# A helical minibinder against a DUF3783 domain

The surface this binder covers on its target, a DUF3783 domain-containing protein from Candidatus Egerieicola, is a largely hydrophobic strand flanked by helices and loops, with charged side chains around the rim. All structures and binding effects here are model predictions, and experiments might show otherwise.

Target sequence: MKARIVRQKRALLWGVDPAGEPAVSTIGICDRLGIVCRLPGKEGWTERVETLLDTPDTQGCPWEQPPLLLLSGLTDAELDDLLAQLRGAKAVWPYKAVVTPYNRSWSLEKLYRELEQEHRAVTGGGNEE

Starting binder, 67 residues: SIYAEEIFYYRRAIERNRDDREGLEEALEEFEELLEEIREAAKKNPGYFNLYDRALDIYDRGMERLQ

The two are predicted to dock like this:
């Protein structure tokens, strides 16, 4: 029996240079874990997350705002393993999220703005001591 | 959020018990229950995922101290 499910595990890497960090380290880890990476160009900002996950693209869109890593199709164990490997490699992603049936139809911009708002609320709004 | 306060509590508990293996094990066991709770919340609200990742880092570092 041939199982062709490897393409269901996906990572979307937004706001990074594909030839720089954290992209290079993240891509390497994902390759070893069977996770397909997507690095959309700037036109992806207004596209639906689910479309971006299904569209091969390695252009990248380096920008000066915090980059974003989106993860889709991983089991809980695979997710924890990926997070640990990213930490070990010092591949820093200020914003990370999992893609779910609830949010996969959002535009990348909408998802990013939700994370931006939640990040501010969770991290205490810049009064970290 | 209440999760941020709970994560802070367990980070401190791990630090307080760094020389007390029984206390450290107990703190980490309780923290593991919180991790599961946050993970499930992050599936419903993507904004909790960064909080989960931070909590997992703290937990993994605590587990390393048990070695």
């Amino acid at each position: 029996m041939k199982a062709r499910i490897v393409r269901q595990k996906r990572a979307l890497l937004w706001g990074v240079d594909p030839a720089g960090e954290p992209a290079v380290s993240t891509i390497g880890i994902c390759d070893r874990l069977g996770i397909v990476c997507r690095l959309p160009g700037k036109e992806g900002w207004t596209e639906r997350v689910e479309t971006l996950l299904d569209t091969p693209d390695t252009q990248g869109c380096p920008w000066e705002q915090p980059p974003l890593l989106l993860l889709s199709g991983l089991t809980d164990a695979e997710l924890d393993d990926l997070l640990a490997q990213l930490r070990g490699a010092k591949a820093v992603w200020p914003y990370k999220a999992v893609v779910t049936p609830y949010n996969r139809s959002w535009s990348l911009e909408k998802l990013y703005r939700e994370l931006e708002q939640e990040h501010r609320a969770v991290t205490g709004g810049g009064n970290e001591e | 959020s209440i999760y941020a306060e709970e994560i802070f509590y367990y980070r401190r508990a791990i630090e307080r018990n760094r020389d007390d293996r029984e206390g450290l094990e107990e703190a980490l066991e309780e923290f593991e229950e919180l991790l599961e709770e946050i993970r499930e919340a992050a599936k419903k609200n993507p904004g909790y995922f960064n909080l989960y990742d931070r909590a997992l880092d703290i937990y993994d570092r605590g587990m390393e101290r048990l070695q």

Each candidate makes one substitution in the best design so far and is compared with that design.

## p.Lys43Gln

Lys43, in the binder's second helix, only grazes the target's Asp76 and Thr100. The p.Lys43Gln variant is predicted to bind better and is carried forward. Gln43 makes a backbone hydrogen bond to Thr100, suggesting that this part of the helix settles more closely against the target's loop.

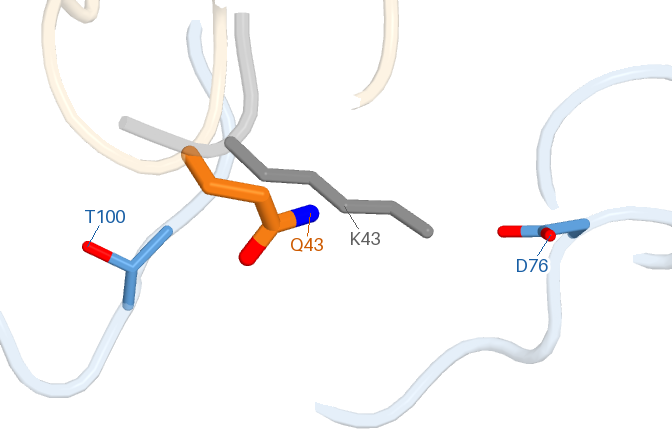
The p.Lys43Gln site with target Asp76 and Thr100; close-ups show the old side chain gray, the new one orange and target residues blue. These views use one predicted model apiece and draw its polar contacts as dashes; the description keeps to bonds found in a majority of the models.

## p.Asp53Trp

Asp53, in the binder's third helix, lies against target Leu83 and forms salt bridges with Arg87 and Lys96. Placed in the best design so far, p.Asp53Trp shifts predicted binding sharply for the worse. No reliable bound arrangement emerges, plausibly because tryptophan cannot pair with those positive charges and may also crowd them.

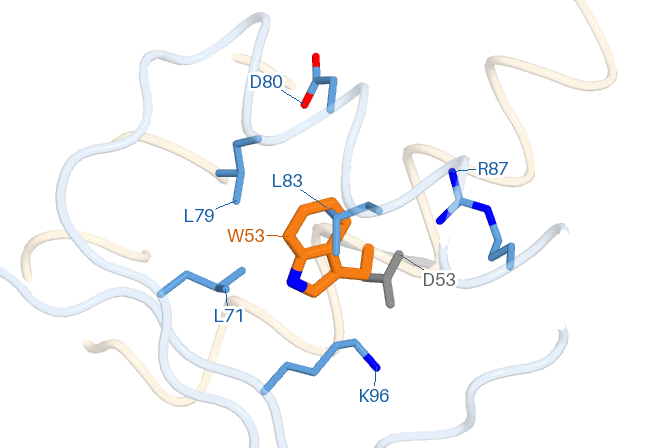
The p.Asp53Trp variant overlaid on the earlier pose, with target Leu83, Arg87 and Lys96.

## p.Ala42Val

The binder's Ala42, in the second helix, lightly brushes target Val98 and Thr100. The p.Ala42Val substitution is computed to reduce affinity. Valine still only skims Val98, and binder Lys44 loses its packing on Tyr102, although binder Tyr48 reaches Val122. The extra bulk may nudge the helix out of place.

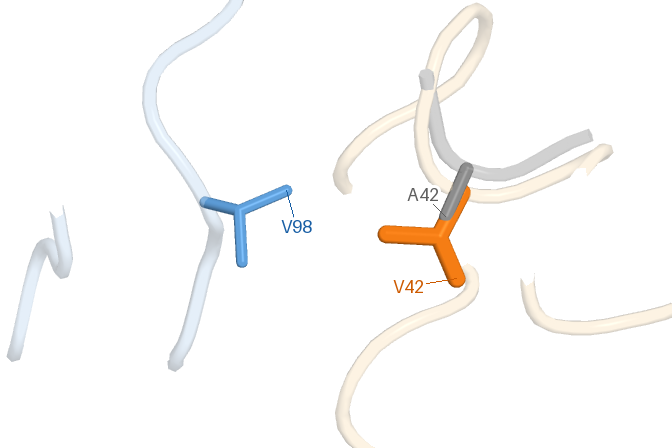
The p.Ala42Val site with target Val98.

## p.Lys44Gln

Lys44, near the end of the binder's second helix, rests on target Tyr102. The modelled effect of p.Lys44Gln is to reduce binding. Glutamine scarcely meets the ring, and a new contact between binder Leu51 and target Val122 apparently does not compensate.

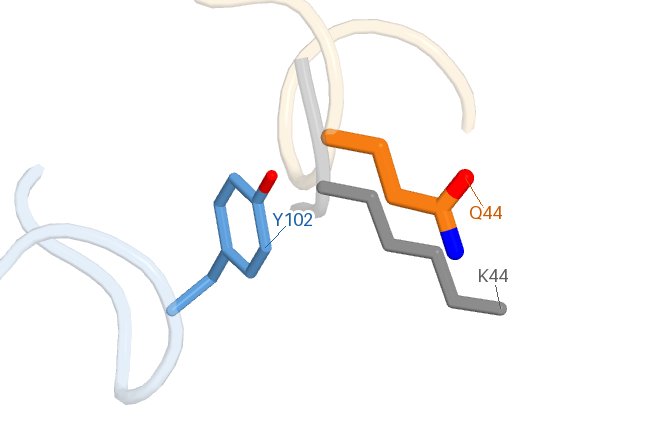
The p.Lys44Gln site with target Tyr102.

## p.Asn45Arg

Asn45, in the loop between the binder's second and third helices, has no lasting target contact. The predicted consequence of p.Asn45Arg is strengthened binding, and this candidate becomes the best design so far. Arg45 just reaches target Glu118, so charge attraction may contribute. Binder Asn50 also gains packing on Lys96 while losing a hydrogen bond to the Pro94 backbone.

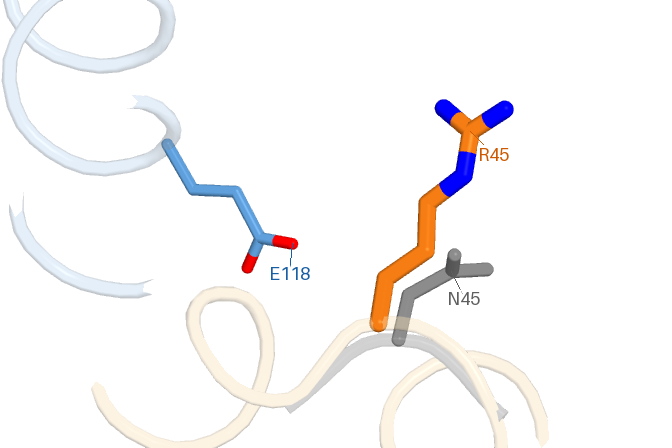
The p.Asn45Arg site with target Glu118.

## p.Gln43Asp

The binder's Gln43 now packs against target Tyr102 besides making its backbone hydrogen bond to Thr100. The p.Gln43Asp variant is expected to bind better and is kept. Asp43 retains the bond and packs on Thr100 instead. Binder Arg45 forms a salt bridge with Glu118 and Pro46 meets Glu114, while Arg39 loses its bridge to Asp80. The benefit may come from a small repositioning of the binder.

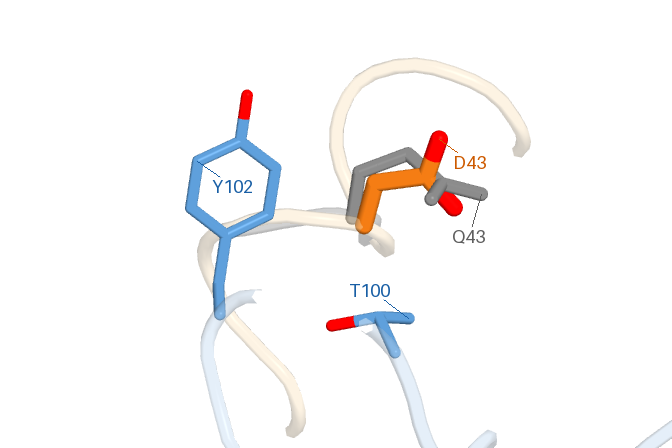
The p.Gln43Asp site with target Thr100 and Tyr102.

## p.Pro46Gly

Pro46 opens the binder's third helix and nestles against target Trp106, Leu111, Glu114 and Leu115. Introducing p.Pro46Gly moves predicted binding far in the unfavorable direction. The complex cannot be modelled with confidence. Glycine probably leaves this hydrophobic patch uncovered and loosens a turn that proline holds rigid.

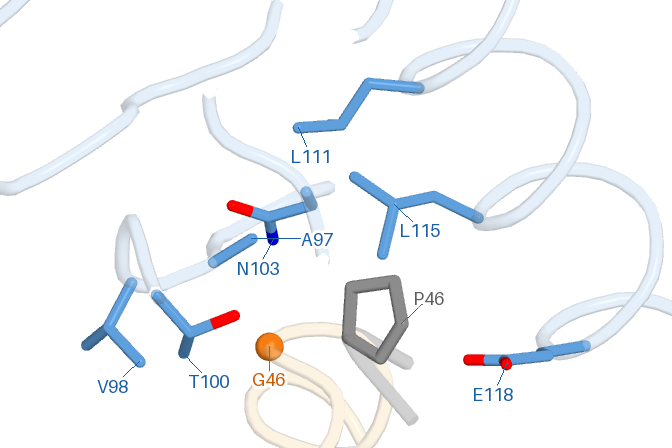
The p.Pro46Gly site with target residues including Leu111 and Leu115.

## p.Ser1Asn

Ser1, at the binder's amino terminus, makes no consistent contact with the target. By prediction, p.Ser1Asn is affinity-neutral, and it is not kept. Asparagine merely grazes target Val122, presumably too lightly to matter.

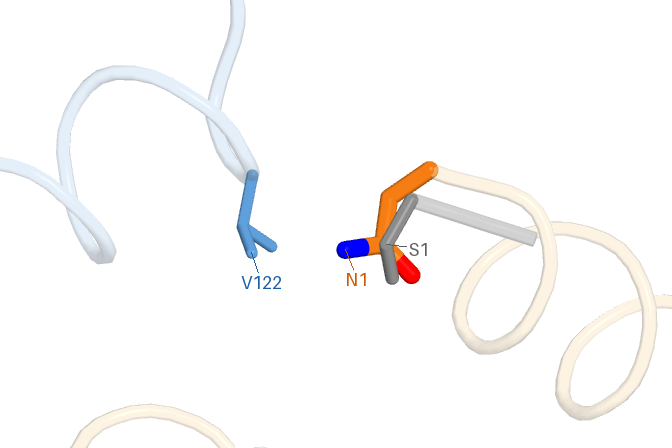
The p.Ser1Asn site with target Val122.

## p.Ala42Phe

In the best design so far, binder Ala42 makes only glancing contact with target Val98. What p.Ala42Phe does in the model is reduce binding greatly. The ring packs on Val98 and binder Asp43 gains a hydrogen bond to Thr100, but the Arg45 bridge to Glu118 and the Leu51 contact with Val122 disappear. As with valine, a larger side chain seems to unseat its neighbors.

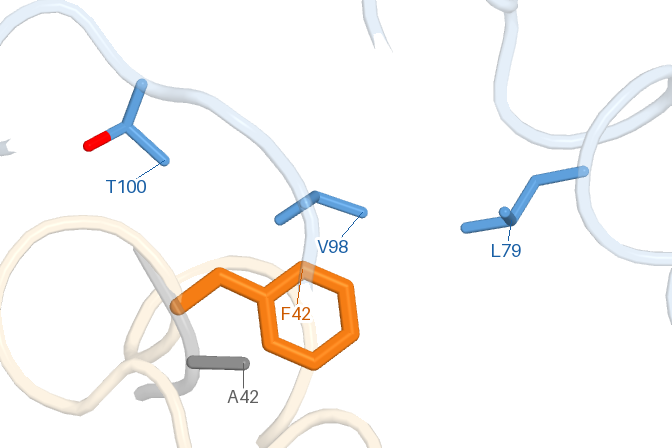
The p.Ala42Phe site with target Leu79, Val98 and Thr100.

## p.Lys44Glu

The binder's Lys44 still leans on target Tyr102. The computed consequence of p.Lys44Glu is preserved binding, and lysine stays. Glutamate both packs on the tyrosine and hydrogen-bonds to it. Taken with the glutamine candidate, this suggests that contact with Tyr102 matters more than the sign of the charge.

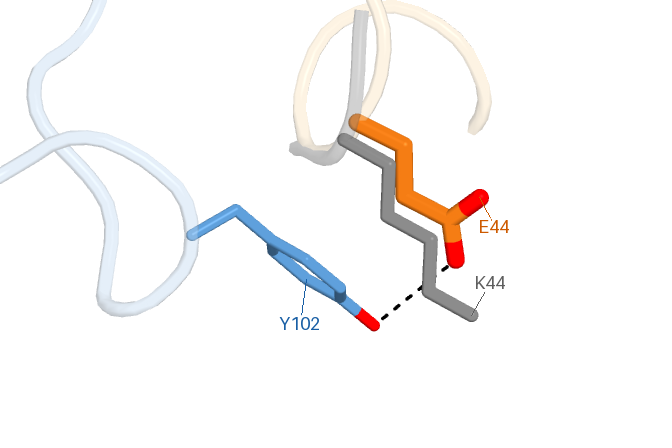
The p.Lys44Glu site with target Tyr102.

## p.Asp53Val

Besides its salt bridges to target Arg87 and Lys96, binder Asp53 makes a backbone hydrogen bond to Arg87 and packs on Leu83 and Lys96. The p.Asp53Val variant is predicted to bind far worse and is dropped. Valine keeps the packing but none of these polar links. Since tryptophan also fares badly, the lost carboxylate is the likeliest common cause.

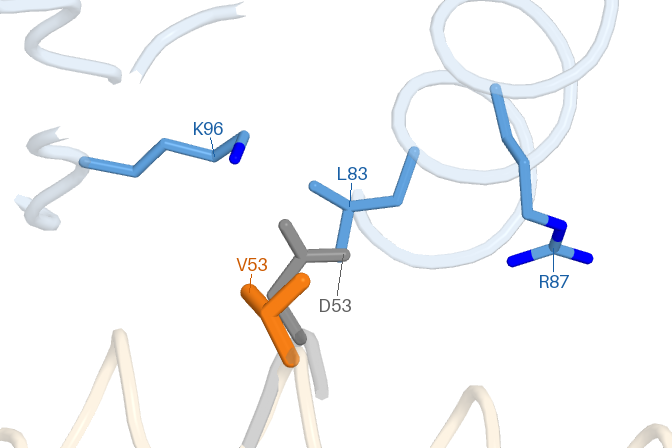
The p.Asp53Val site with target Leu83, Arg87 and Lys96.

## p.Asp43Ser

The binder's Asp43 sits against target Thr100 and makes a backbone hydrogen bond to it. In the best design so far, p.Asp43Ser brings a large unfavorable shift in modelled binding. Serine keeps the bond but not the packing, and binder Pro46 and Leu51 lose contacts along the target helix running from Leu111 to Val122. The backbone bond alone appears insufficient.

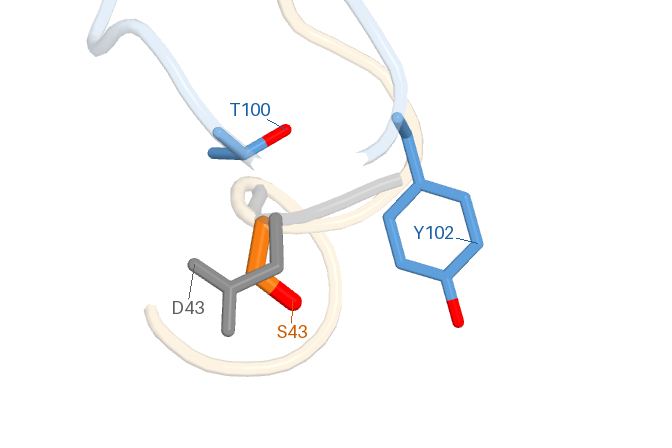
The p.Asp43Ser site with target Thr100 and Tyr102.

## p.Tyr52Arg

Tyr52, in the binder's third helix, hydrogen-bonds to target Asp80 and packs on Leu83. The prediction marks p.Tyr52Arg as strongly affinity-reducing. No dependable docking results. Arginine could in principle pair with Asp80, but it probably cannot replace a rigid aromatic face against the leucine.

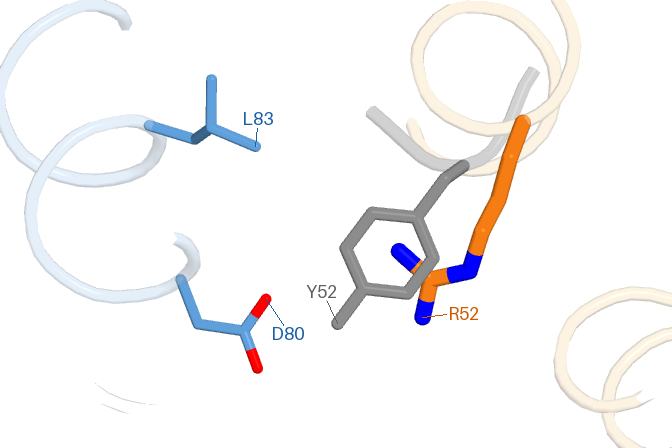
The p.Tyr52Arg site with target Asp80 and Leu83.

## p.Phe49Tyr

Phe49, in the binder's third helix, sits in a pocket lined by target Leu71, Leu79, Leu83, Lys96, Ala97 and Val98. The expected effect of p.Phe49Tyr is to reduce binding severely. The binder's placement becomes uncertain. The added hydroxyl would likely be buried among nonpolar groups, short of room or a hydrogen-bond partner.

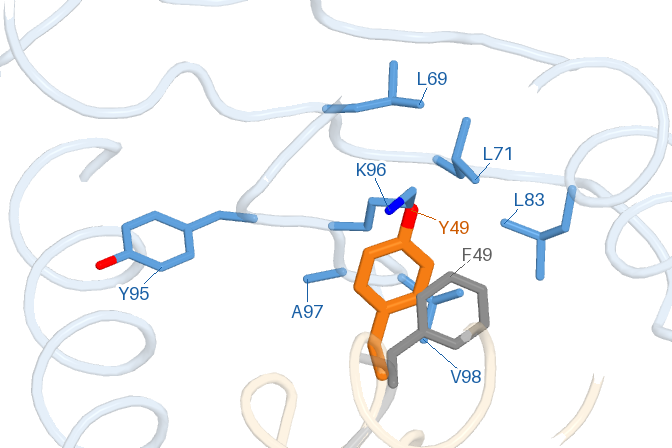
The p.Phe49Tyr variant overlaid on the earlier pose, with target residues including Leu71, Leu83 and Val98.

## p.Asp43His

Binder Asp43 remains packed on target Thr100, with its backbone hydrogen bond in place. The predicted consequence of p.Asp43His is greatly weakened binding. Histidine keeps both interactions, so the contacts do not explain the loss. Binder Arg39 even regains its salt bridge to Asp80, as it does with serine. Aspartate's combination of compact shape and negative charge may be what counts.

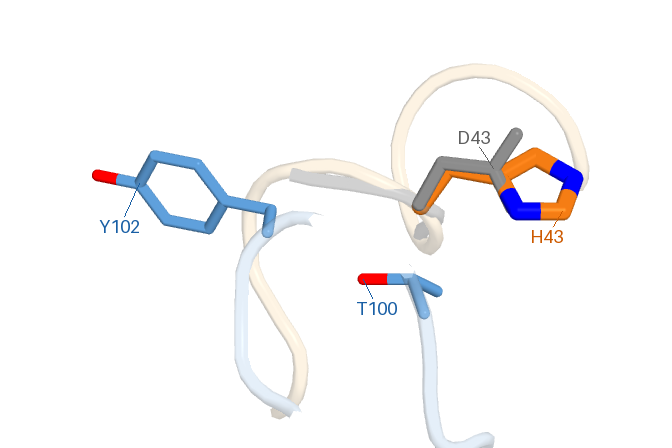
The p.Asp43His site with target Thr100 and Tyr102.

## p.Phe49Ile

The binder's Phe49 spans its pocket from the target's leucines to the strand bearing Lys96, Ala97 and Val98. The p.Phe49Ile variant shows no clear gain or loss in computed binding, and phenylalanine stays. Isoleucine holds the strand but misses the leucines, while binder Arg39 picks up Leu79 and Asn50 adds hydrogen bonds to Lys96 and the Pro94 backbone. The pocket seems to accept a smaller nonpolar group more readily than an added hydroxyl.

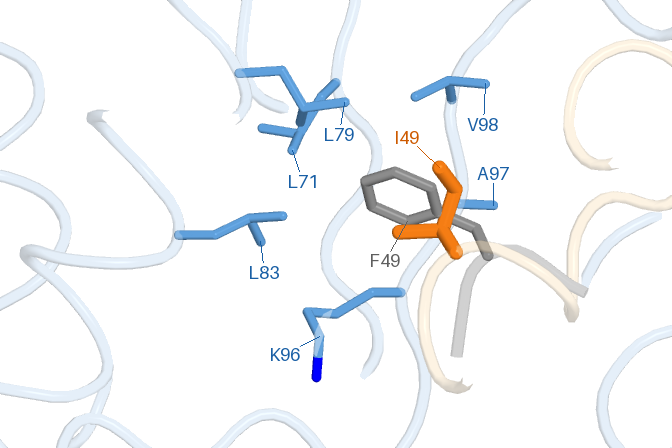
The p.Phe49Ile site with target Leu71, Leu79, Leu83, Lys96, Ala97 and Val98.

## p.Asp60Ser

Asp60, farther along the binder's third helix, forms a salt bridge with target Arg87. Introducing p.Asp60Ser leaves predicted binding about where it was, and it is not adopted. Serine hardly reaches the arginine, but binder Asp53 and Asp57 still pair with it, which probably makes this outer bridge dispensable.

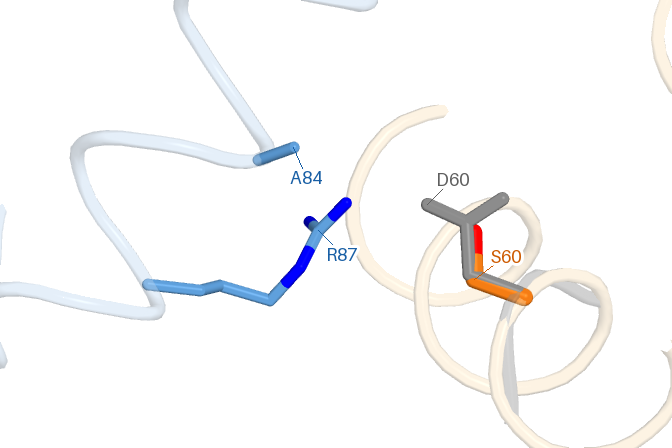
The p.Asp60Ser site with target Ala84 and Arg87.

## p.Leu56Met

Leu56, in the binder's third helix, packs against target Asp80 and Leu83. The p.Leu56Met substitution is modelled as strongly affinity-reducing. Methionine keeps Asp80 but loses Leu83, suggesting that leucine's branched shape fits where a flexible, unbranched chain does not.

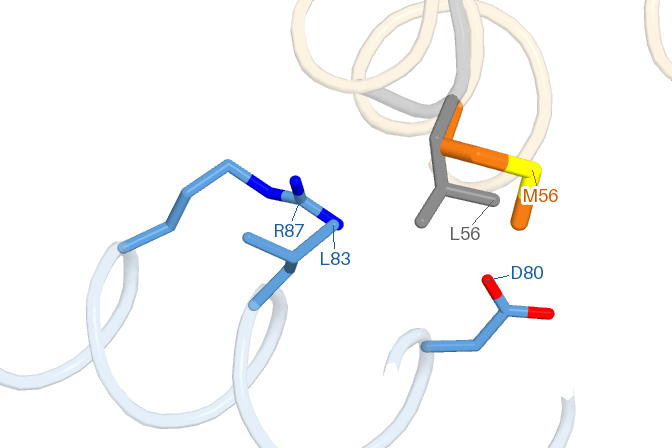
The p.Leu56Met site with target Asp80, Leu83 and Arg87.

## The final design and what the target favors

The best design overall is p.Lys43Asp + p.Asn45Arg, with position 43 reached by way of glutamine. It is predicted to bind far better than the starting binder, through a confidently modelled interface.

Final sequence: SIYAEEIFYYRRAIERNRDDREGLEEALEEFEELLEEIREAADKRPGYFNLYDRALDIYDRGMERLQ

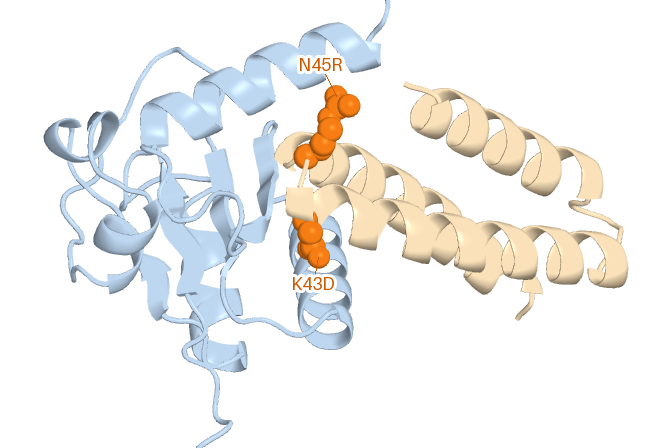
The whole final complex, with the target pale blue, the binder pale orange and the side chains that differ from the start as orange spheres.

The predictions favor an interface carried mainly by the binder's third helix. Position 46 suits proline against the target's Trp106, Leu111 and Leu115, and position 49 a nonpolar side chain, phenylalanine or isoleucine, beside Val98. Tyr52 and Leu56 cover target Leu83, with the tyrosine also bonding to Asp80, and Asp53 supplies a negative charge between Arg87 and Lys96.

Along the adjoining helix and loop, the predictions favor a small residue at binder position 42, aspartate at 43 against target Thr100, lysine or glutamate at 44 against Tyr102, and arginine at 45 near Glu118. Positions 1 and 60 appear tolerant. They disfavor bulk at 42, serine or histidine at 43, glutamine at 44, glycine at 46, a hydroxyl on the ring at 49, arginine at 52, hydrophobic replacements at 53 and methionine at 56.